# A nanobody against Branchiostoma acylphosphatase

The target was acylphosphatase from Branchiostoma. The site comprised a stretch of helix, a short loop and the strand that follows. All effects on binding described here, like the structures themselves, were computed by a prediction model rather than measured at the bench.

Target sequence: MRYKYVGGLSTLLLCLLMGLTASKDQPPEEQQCVAMPNLVSVEYEIHGNVQGVFFRAYTEEQASRLGLVGWVRNTRRGTVDGVVQGRREQVKQMKQWLEFTGSPMSRIERATFRNEKDISKLDFDRFKITY

Starting nanobody: QVQLVESGGGSAQPGGSLRLSCAVSGSTGSNNYMGWFRQAPGKQRELVARIRVRGDETNYADSVKGRFTISRDNGWNTVYLQSNSLKPEDSAVYYCNVNLYLPDDDTHYNYWGQGTQVTVSS

This is the structural model for those sequences.
């Protein structure tokens, strides 16, 4: 029997999953669909031609479009770094955007993603540019 | 050091075809993707197609599925994009990309070509 992977995230989906906390027995086929963590946090740092090209503004726009929270800044090293949090699928899309796309005038040469982990709640109320 | 040189861009009529080539020199290792991105003026760069070096798994943007085909030679010295049934919205600069993940430092590296222009008349 294959096991579904279970993360440490507590969500309404977990309440529906396997009837763990559902006193109503919301069963059936629907309950089998989610054992995965719902929220993820990841730290990032992006190297390349990424400062002076509106990278932070486009990052804020993209994160907001995906419903993600966190922050982004320019560093003294000439990089852009930050934190992004949200649903796993949207964080995955954001990582792809940070790795390959960026702002129109940017050139992304390296992307580092660190401390990726499941979280039980968001630590930010929106995505912001910081300084 | 990895070097990428694109060729095969140019002008086409709607419904026409172009075959893009990317010559890859230098060692890329075995745990990477090779592919094509494109960028129209004023727009963000987008994935067109990529192929994983191990296993030949491919991914395509929805806008090109069924019309474009990514392929490679046996030695991974050249990656191709066969672009059929071209449309004006396919007009862009097309960039070859090699993406390498190095788990020891959690870093994704990108190597980019200089780009080749594709123009489909409207």
């Amino acid at each position: 029997m294959r096991y579904k992977y279970v993360g440490g995230l507590s969500t309404l989906l977990l309440c529906l999953l396997m009837g763990l906390t559902a006193s109503k027995d919301q069963p059936p086929e629907e309950q089998q669909c989610v054992a995965m963590p719902n929220l993820v946090s990841v730290e990032y740092e992006i190297h390349g031609n990424v400062q002076g090209v509106f990278f932070r503004a486009y990052t804020e726009e993209q994160a907001s479009r995906l419903g993600l929270v966190g922050w982004v800044r320019n560093t003294r090293r000439g990089t852009v770094d930050g934190v992004v949090q949200g649903r796993r699928e949207q964080v995955k899309q954001m990582k792809q955007w940070l790795e390959f796309t960026g702002s129109p005038m940017s050139r992304i040469e390296r992307a580092t993603f660190r401390n990726e982990k499941d979280i039980s709640k968001l630590d930010f109320d929106r995505f912001k540019i910081t300084y | 050091q990895v070097q990428l040189v694109e060729s095969g861009g140019g002008s086409a009529q709607p419904g026409g075809s172009l075959r893009l080539s990317c010559a890859v020199s230098g060692s890329t290792g075995s745990n990477n993707y090779m592919g094509w991105f494109r960028q129209a003026p004023g727009k963000q760069r987008e994935l067109v197609a990529r192929i994983r070096v191990r296993g030949d798994e491919t991914n395509y943007a929805d806008s090109v599925k069924g019309r474009f085909t990514i392929s490679r030679d046996n030695g991974w010295n050249t990656v191709y994009l066969q672009s059929n049934s071209l449309k004006p919205e396919d007009s862009a600069v097309y960039y070859c990309n090699v993406n390498l993940y190095l788990p020891d430092d959690d870093t994704h590296y990108n190597y980019w070509g200089q780009g080749t222009q594709v123009t489909v008349s409207s």

Numbering is sequential along each chain, not by an antibody scheme. The binder's CDR3 ran along the target strand from I108 to F113, while its framework met target W97, F100, T101 and P104. Each design was made from the best one so far, its parent, and compared with it.

## CDR3 between helix and strand

The first design combined N97→D and N110→S. Binder N97 grazed target F100, while binder N110 lay against target F100 and E109 and hydrogen-bonded to the backbone of E99, I108 and E109. With both mutations, the complex was predicted to form far less readily. No reliable pose emerged, and neither mutation could be blamed alone.

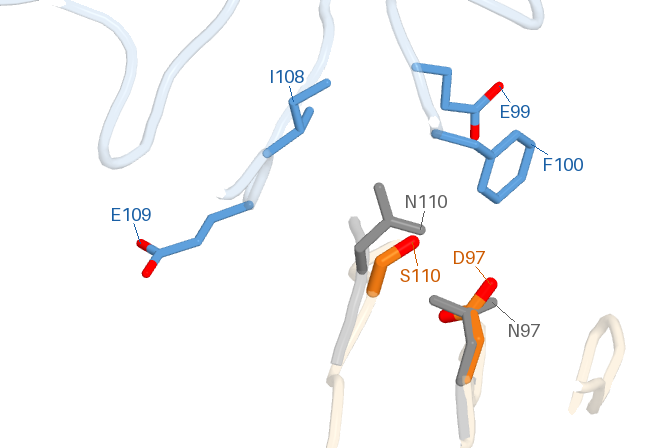
Binder N97→D and N110→S laid onto the parent's pose, with old side chains gray, new ones orange and target E99, F100, I108 and E109 blue. Here and below, any dashes link polar atoms that lie close in one sampled model; some don't hold up in repeat predictions, and the text doesn't count them.

N99→S shortened a binder residue that hydrogen-bonded to target E99 and rested on F100. Put simply, the modelled binder stuck far less tightly. It could not be placed with confidence, perhaps because serine was too short to make those contacts.

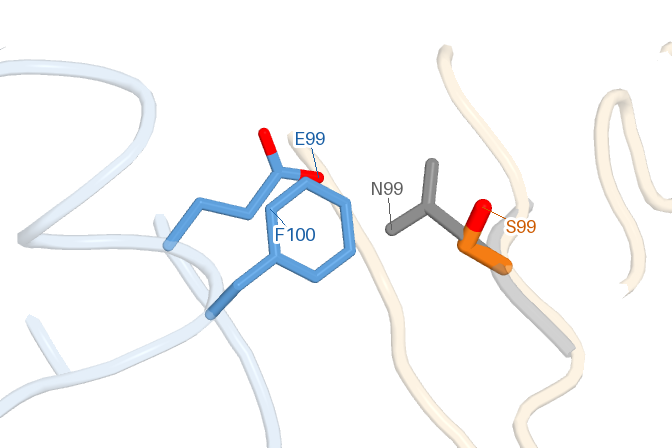
N99→S on the parent's pose, with target E99 and F100.

H108→T replaced a binder histidine that hydrogen-bonded to target E99, leaned on E99 and F113, and paired backbones with A111. This variant was predicted to be a far worse binder than the parent. Its pose was uncertain; threonine's branch close to the backbone may have fitted poorly.

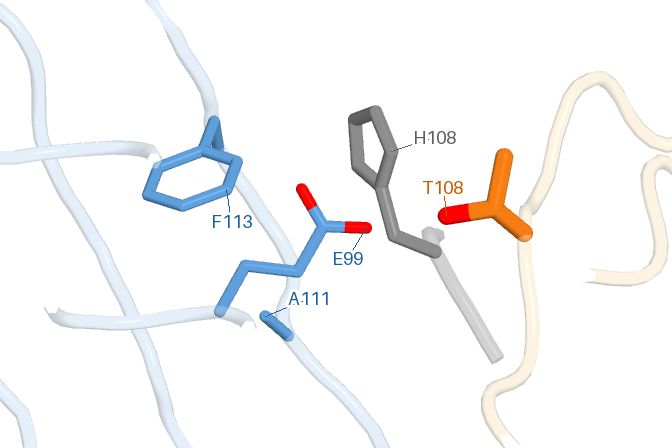
H108→T on the parent's pose, with target E99, A111 and F113.

Next came Y109→F, at a binder residue lying against target R110, with N110→W, at the asparagine bonded to the target backbone. The variant was expected to lose much of its affinity. No dependable pose was found. Tryptophan's bulk seemed a likelier cause than the missing tyrosine hydroxyl, though they were not separated.

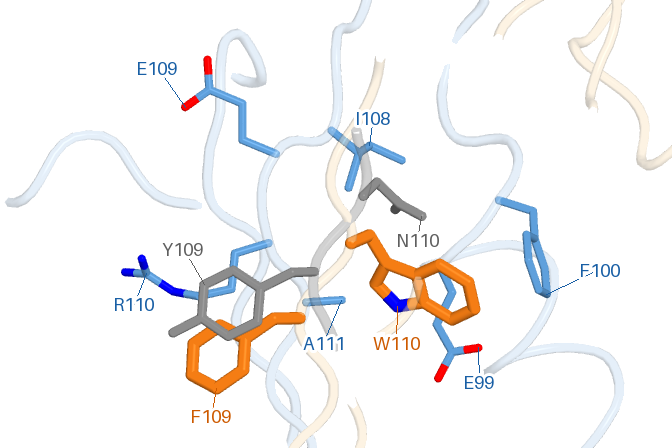
Y109→F and N110→W, with target E99, F100 and I108 through A111.

Another design joined N32→Y and D56→S, at CDR1 and CDR2 positions without lasting target contact, to H108→S, at the histidine touching target E99, A111 and F113. With these, the binder was predicted to bind far less avidly. Its placement was unresolved, and the loss could not be assigned to any one mutation.

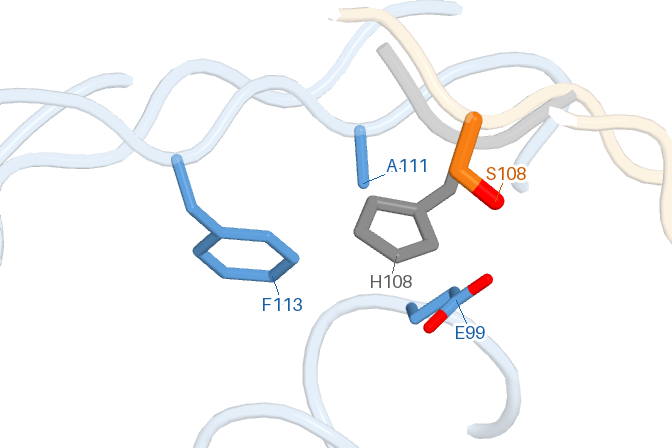
H108→S on the parent's pose, with target E99, A111 and F113.

N110→S was then made alone, at the binder asparagine bridging the target's helix and strand. The complex was computed to form far less readily. No convincing pose remained, suggesting that serine could not replace the amide's hydrogen bonds to the backbone of target E99 and I108.

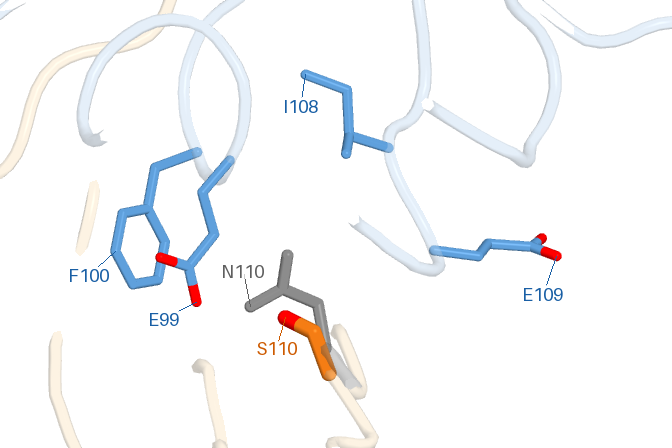
N110→S on the parent's pose, with target E99, F100, I108 and E109.

N99→W enlarged the binder residue touching target E99 and F100. In short, the mutation made the modelled binder stick far less tightly, with no trustworthy pose. Since both smaller and larger replacements had fared badly, asparagine's size and polarity probably mattered together. The starting nanobody remained the parent.

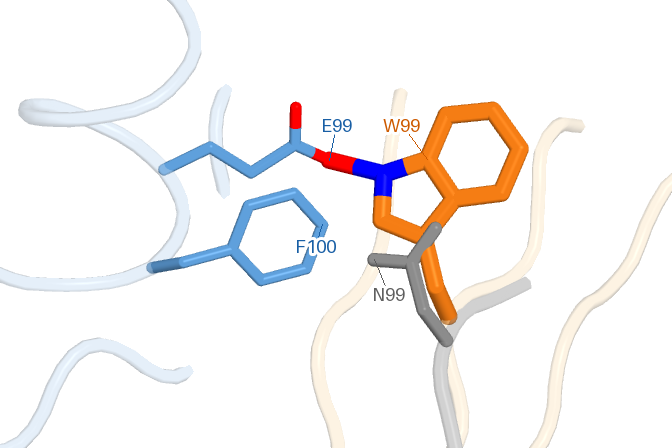
N99→W, with target E99 and F100.

## The strand's far end and the periphery

D105→T changed a binder residue that only brushed target T112. The variant was predicted to gain affinity and became the parent. Threonine made glancing contact with target T112 and F113, too little to explain the gain, although shedding a negative charge may have helped.

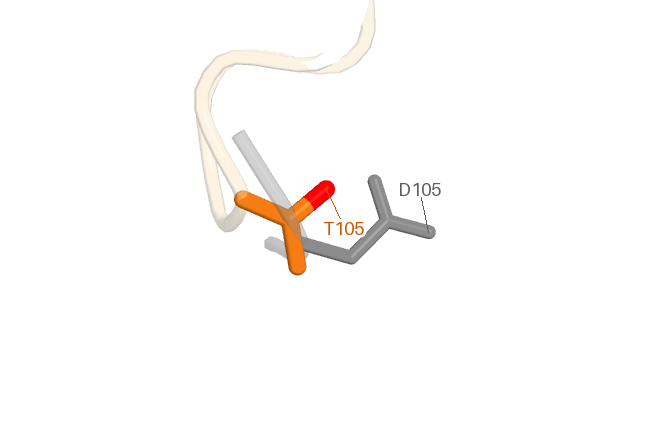
D105→T, with no target residue near enough to draw.

E57→D in CDR2 and L100→R in CDR3 altered positions that had no persistent contact with the target. With both, the binder was expected to bind more avidly, and the pair was carried forward. Neither new residue engaged the target steadily, so the contacts offered no explanation.

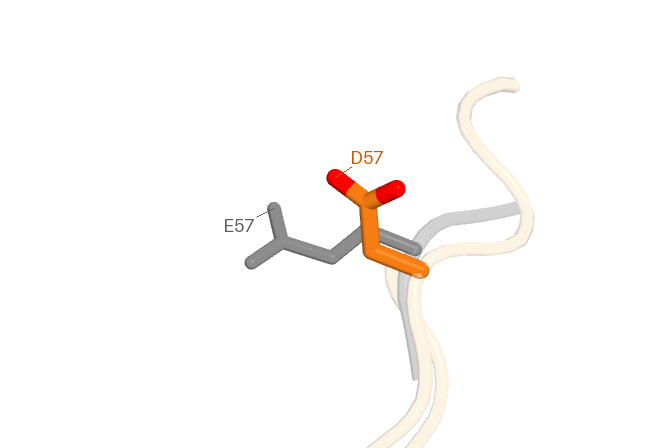
E57→D, with no target residue near enough to draw.

T105→I, D106→F and H108→S came together. Binder T105 skimmed target T112 and F113. Binder D106 paired backbones with target F113 and lay against it, close to the like-charged E116, while binder H108 met target E99, A111 and F113. The variant was predicted to be a better binder than the parent, and replaced it.

Binder I105 brushed target T112 and R114. Binder F106 kept the backbone pairing and settled against target R114, and binder S108 kept the bonds to target E99 and A111 but no longer touched F113. Trading charge repulsion for an aromatic ring beside arginine plausibly helped, though this design isolated no mutation.

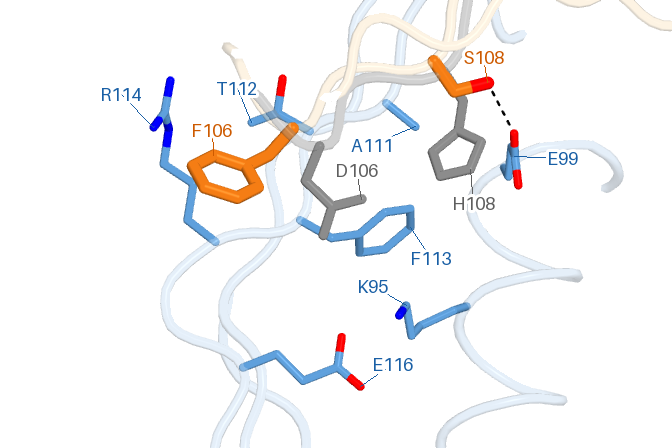
D106→F and H108→S, with target residues including E99, A111, F113, R114 and E116.

## Along the paired strands and around target F100

F106→W, Y109→E and N110→H changed binder residues that rested on target R114, on R110, and on F100 and E109, respectively. The variant was computed to lose a great deal of affinity. It had no reliable pose. Losing the asparagine's hydrogen bonds would fit the earlier designs, but either other mutation could have contributed.

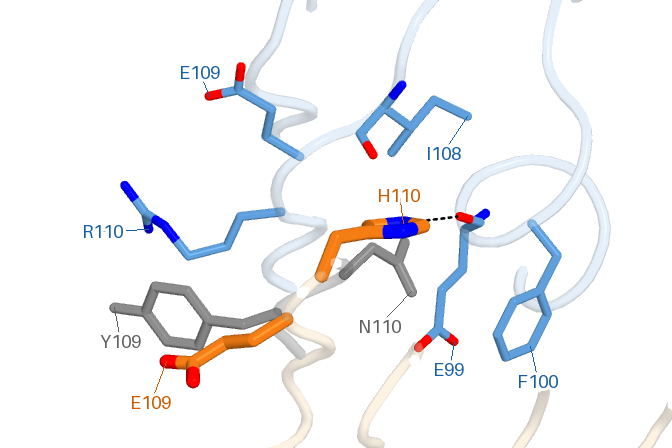
Y109→E and N110→H, with target E99, F100, I108, E109 and R110.

N97→M altered a binder residue at the fringe of target F100. With methionine, the binder was predicted to bind far less avidly, and its position became uncertain. So faint an original contact did not explain so large a loss.

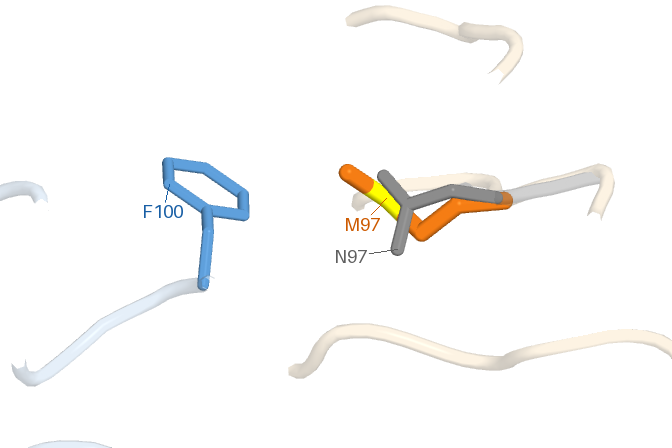
N97→M on the parent's pose, with target F100.

S108→E replaced the binder serine bonded to target E99 and the A111 backbone. The complex was expected to form far less readily. No pose was convincing, probably because a longer, negative side chain would sit directly beside the target's glutamate.

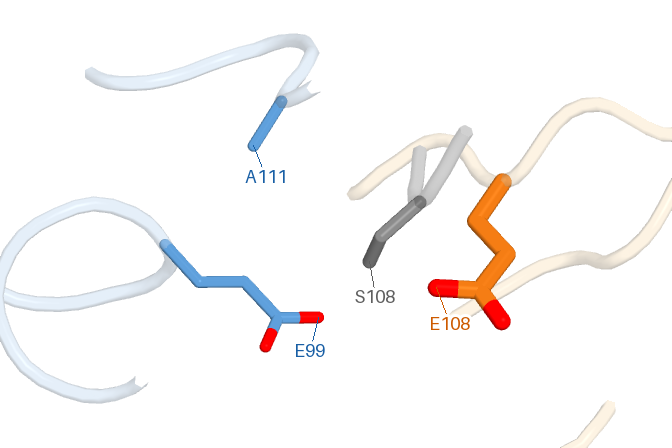
S108→E on the parent's pose, with target E99 and A111.

R50→L, N99→W and T107→E followed. Binder R50 grazed target F100, binder N99 engaged target E99 and F100, and binder T107 lay on target R110 and hydrogen-bonded to T112. Put simply, the modelled binder stuck far less tightly and could not be reliably placed. N99→W had been damaging alone in an earlier parent and may have sufficed here.

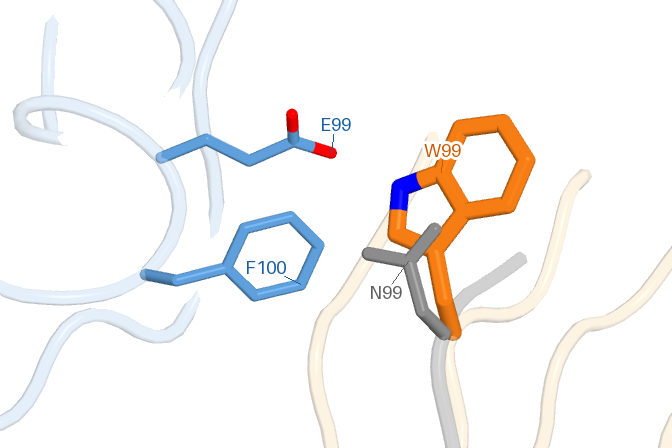
N99→W on the parent's pose, with target E99 and F100.

F106→D restored aspartate where the binder's phenylalanine paired backbones with target F113 and leaned on R114. The variant was predicted to be a far worse binder than the parent. The pose shifted, binder D106 held no steady contact, and binder N99 lost its hydrogen bond to target E99. Aspartate had been tolerated alongside binder H108, so the phenylalanine may have mattered more once the histidine's packing was gone.

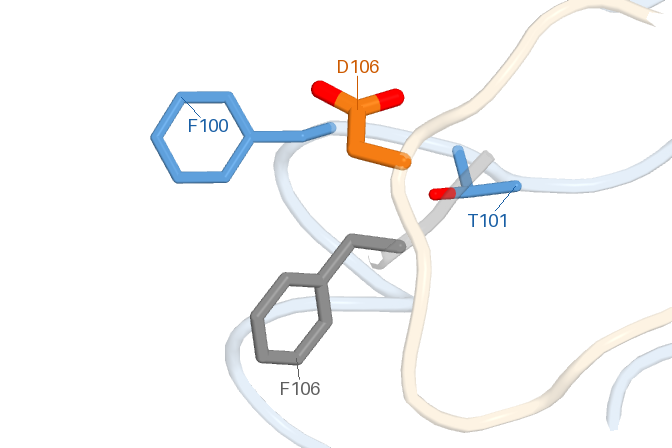
F106→D with the parent laid onto the new pose, showing target F100 and T101.

## The whole interface

The best design carried E57→D, L100→R, D105→I, D106→F and H108→S. It was predicted to bind far better than the starting nanobody, with a confidently modelled interface.

Final sequence: QVQLVESGGGSAQPGGSLRLSCAVSGSTGSNNYMGWFRQAPGKQRELVARIRVRGDDTNYADSVKGRFTISRDNGWNTVYLQSNSLKPEDSAVYYCNVNRYLPDIFTSYNYWGQGTQVTVSS

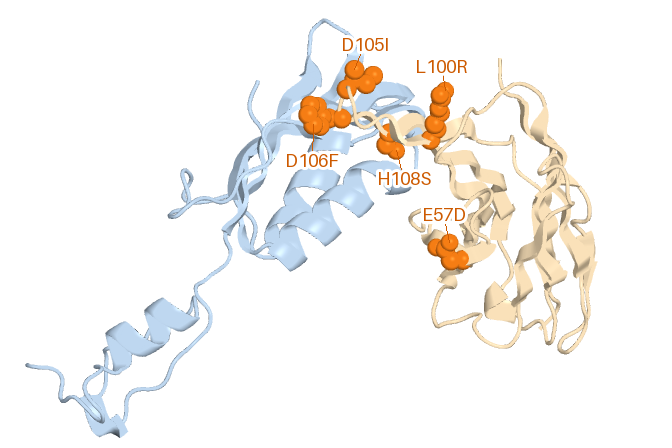
The final complex, with the target pale blue, the binder pale orange and side chains that differ from the start as orange spheres.

The predictions favored a CDR3 whose positions 106, 108 and 110 paired backbones with target F113, A111 and E109. They favored asparagine at binder 99 and 110, apparently for its hydrogen bonds, and at 97 for unclear reasons. An aromatic residue at binder 106, against target R114, went well with a small, neutral hydrogen-bonding residue at 108, beside target E99. Binder T107 and Y109 covered target R110 but were never mutated alone. The binder's framework contacts, F37, Q39, Q44, R45 and W112, were never varied.

The predictions argued against replacing those asparagines, against threonine or glutamate at binder 108, and against aspartate at binder 106 when 108 was serine.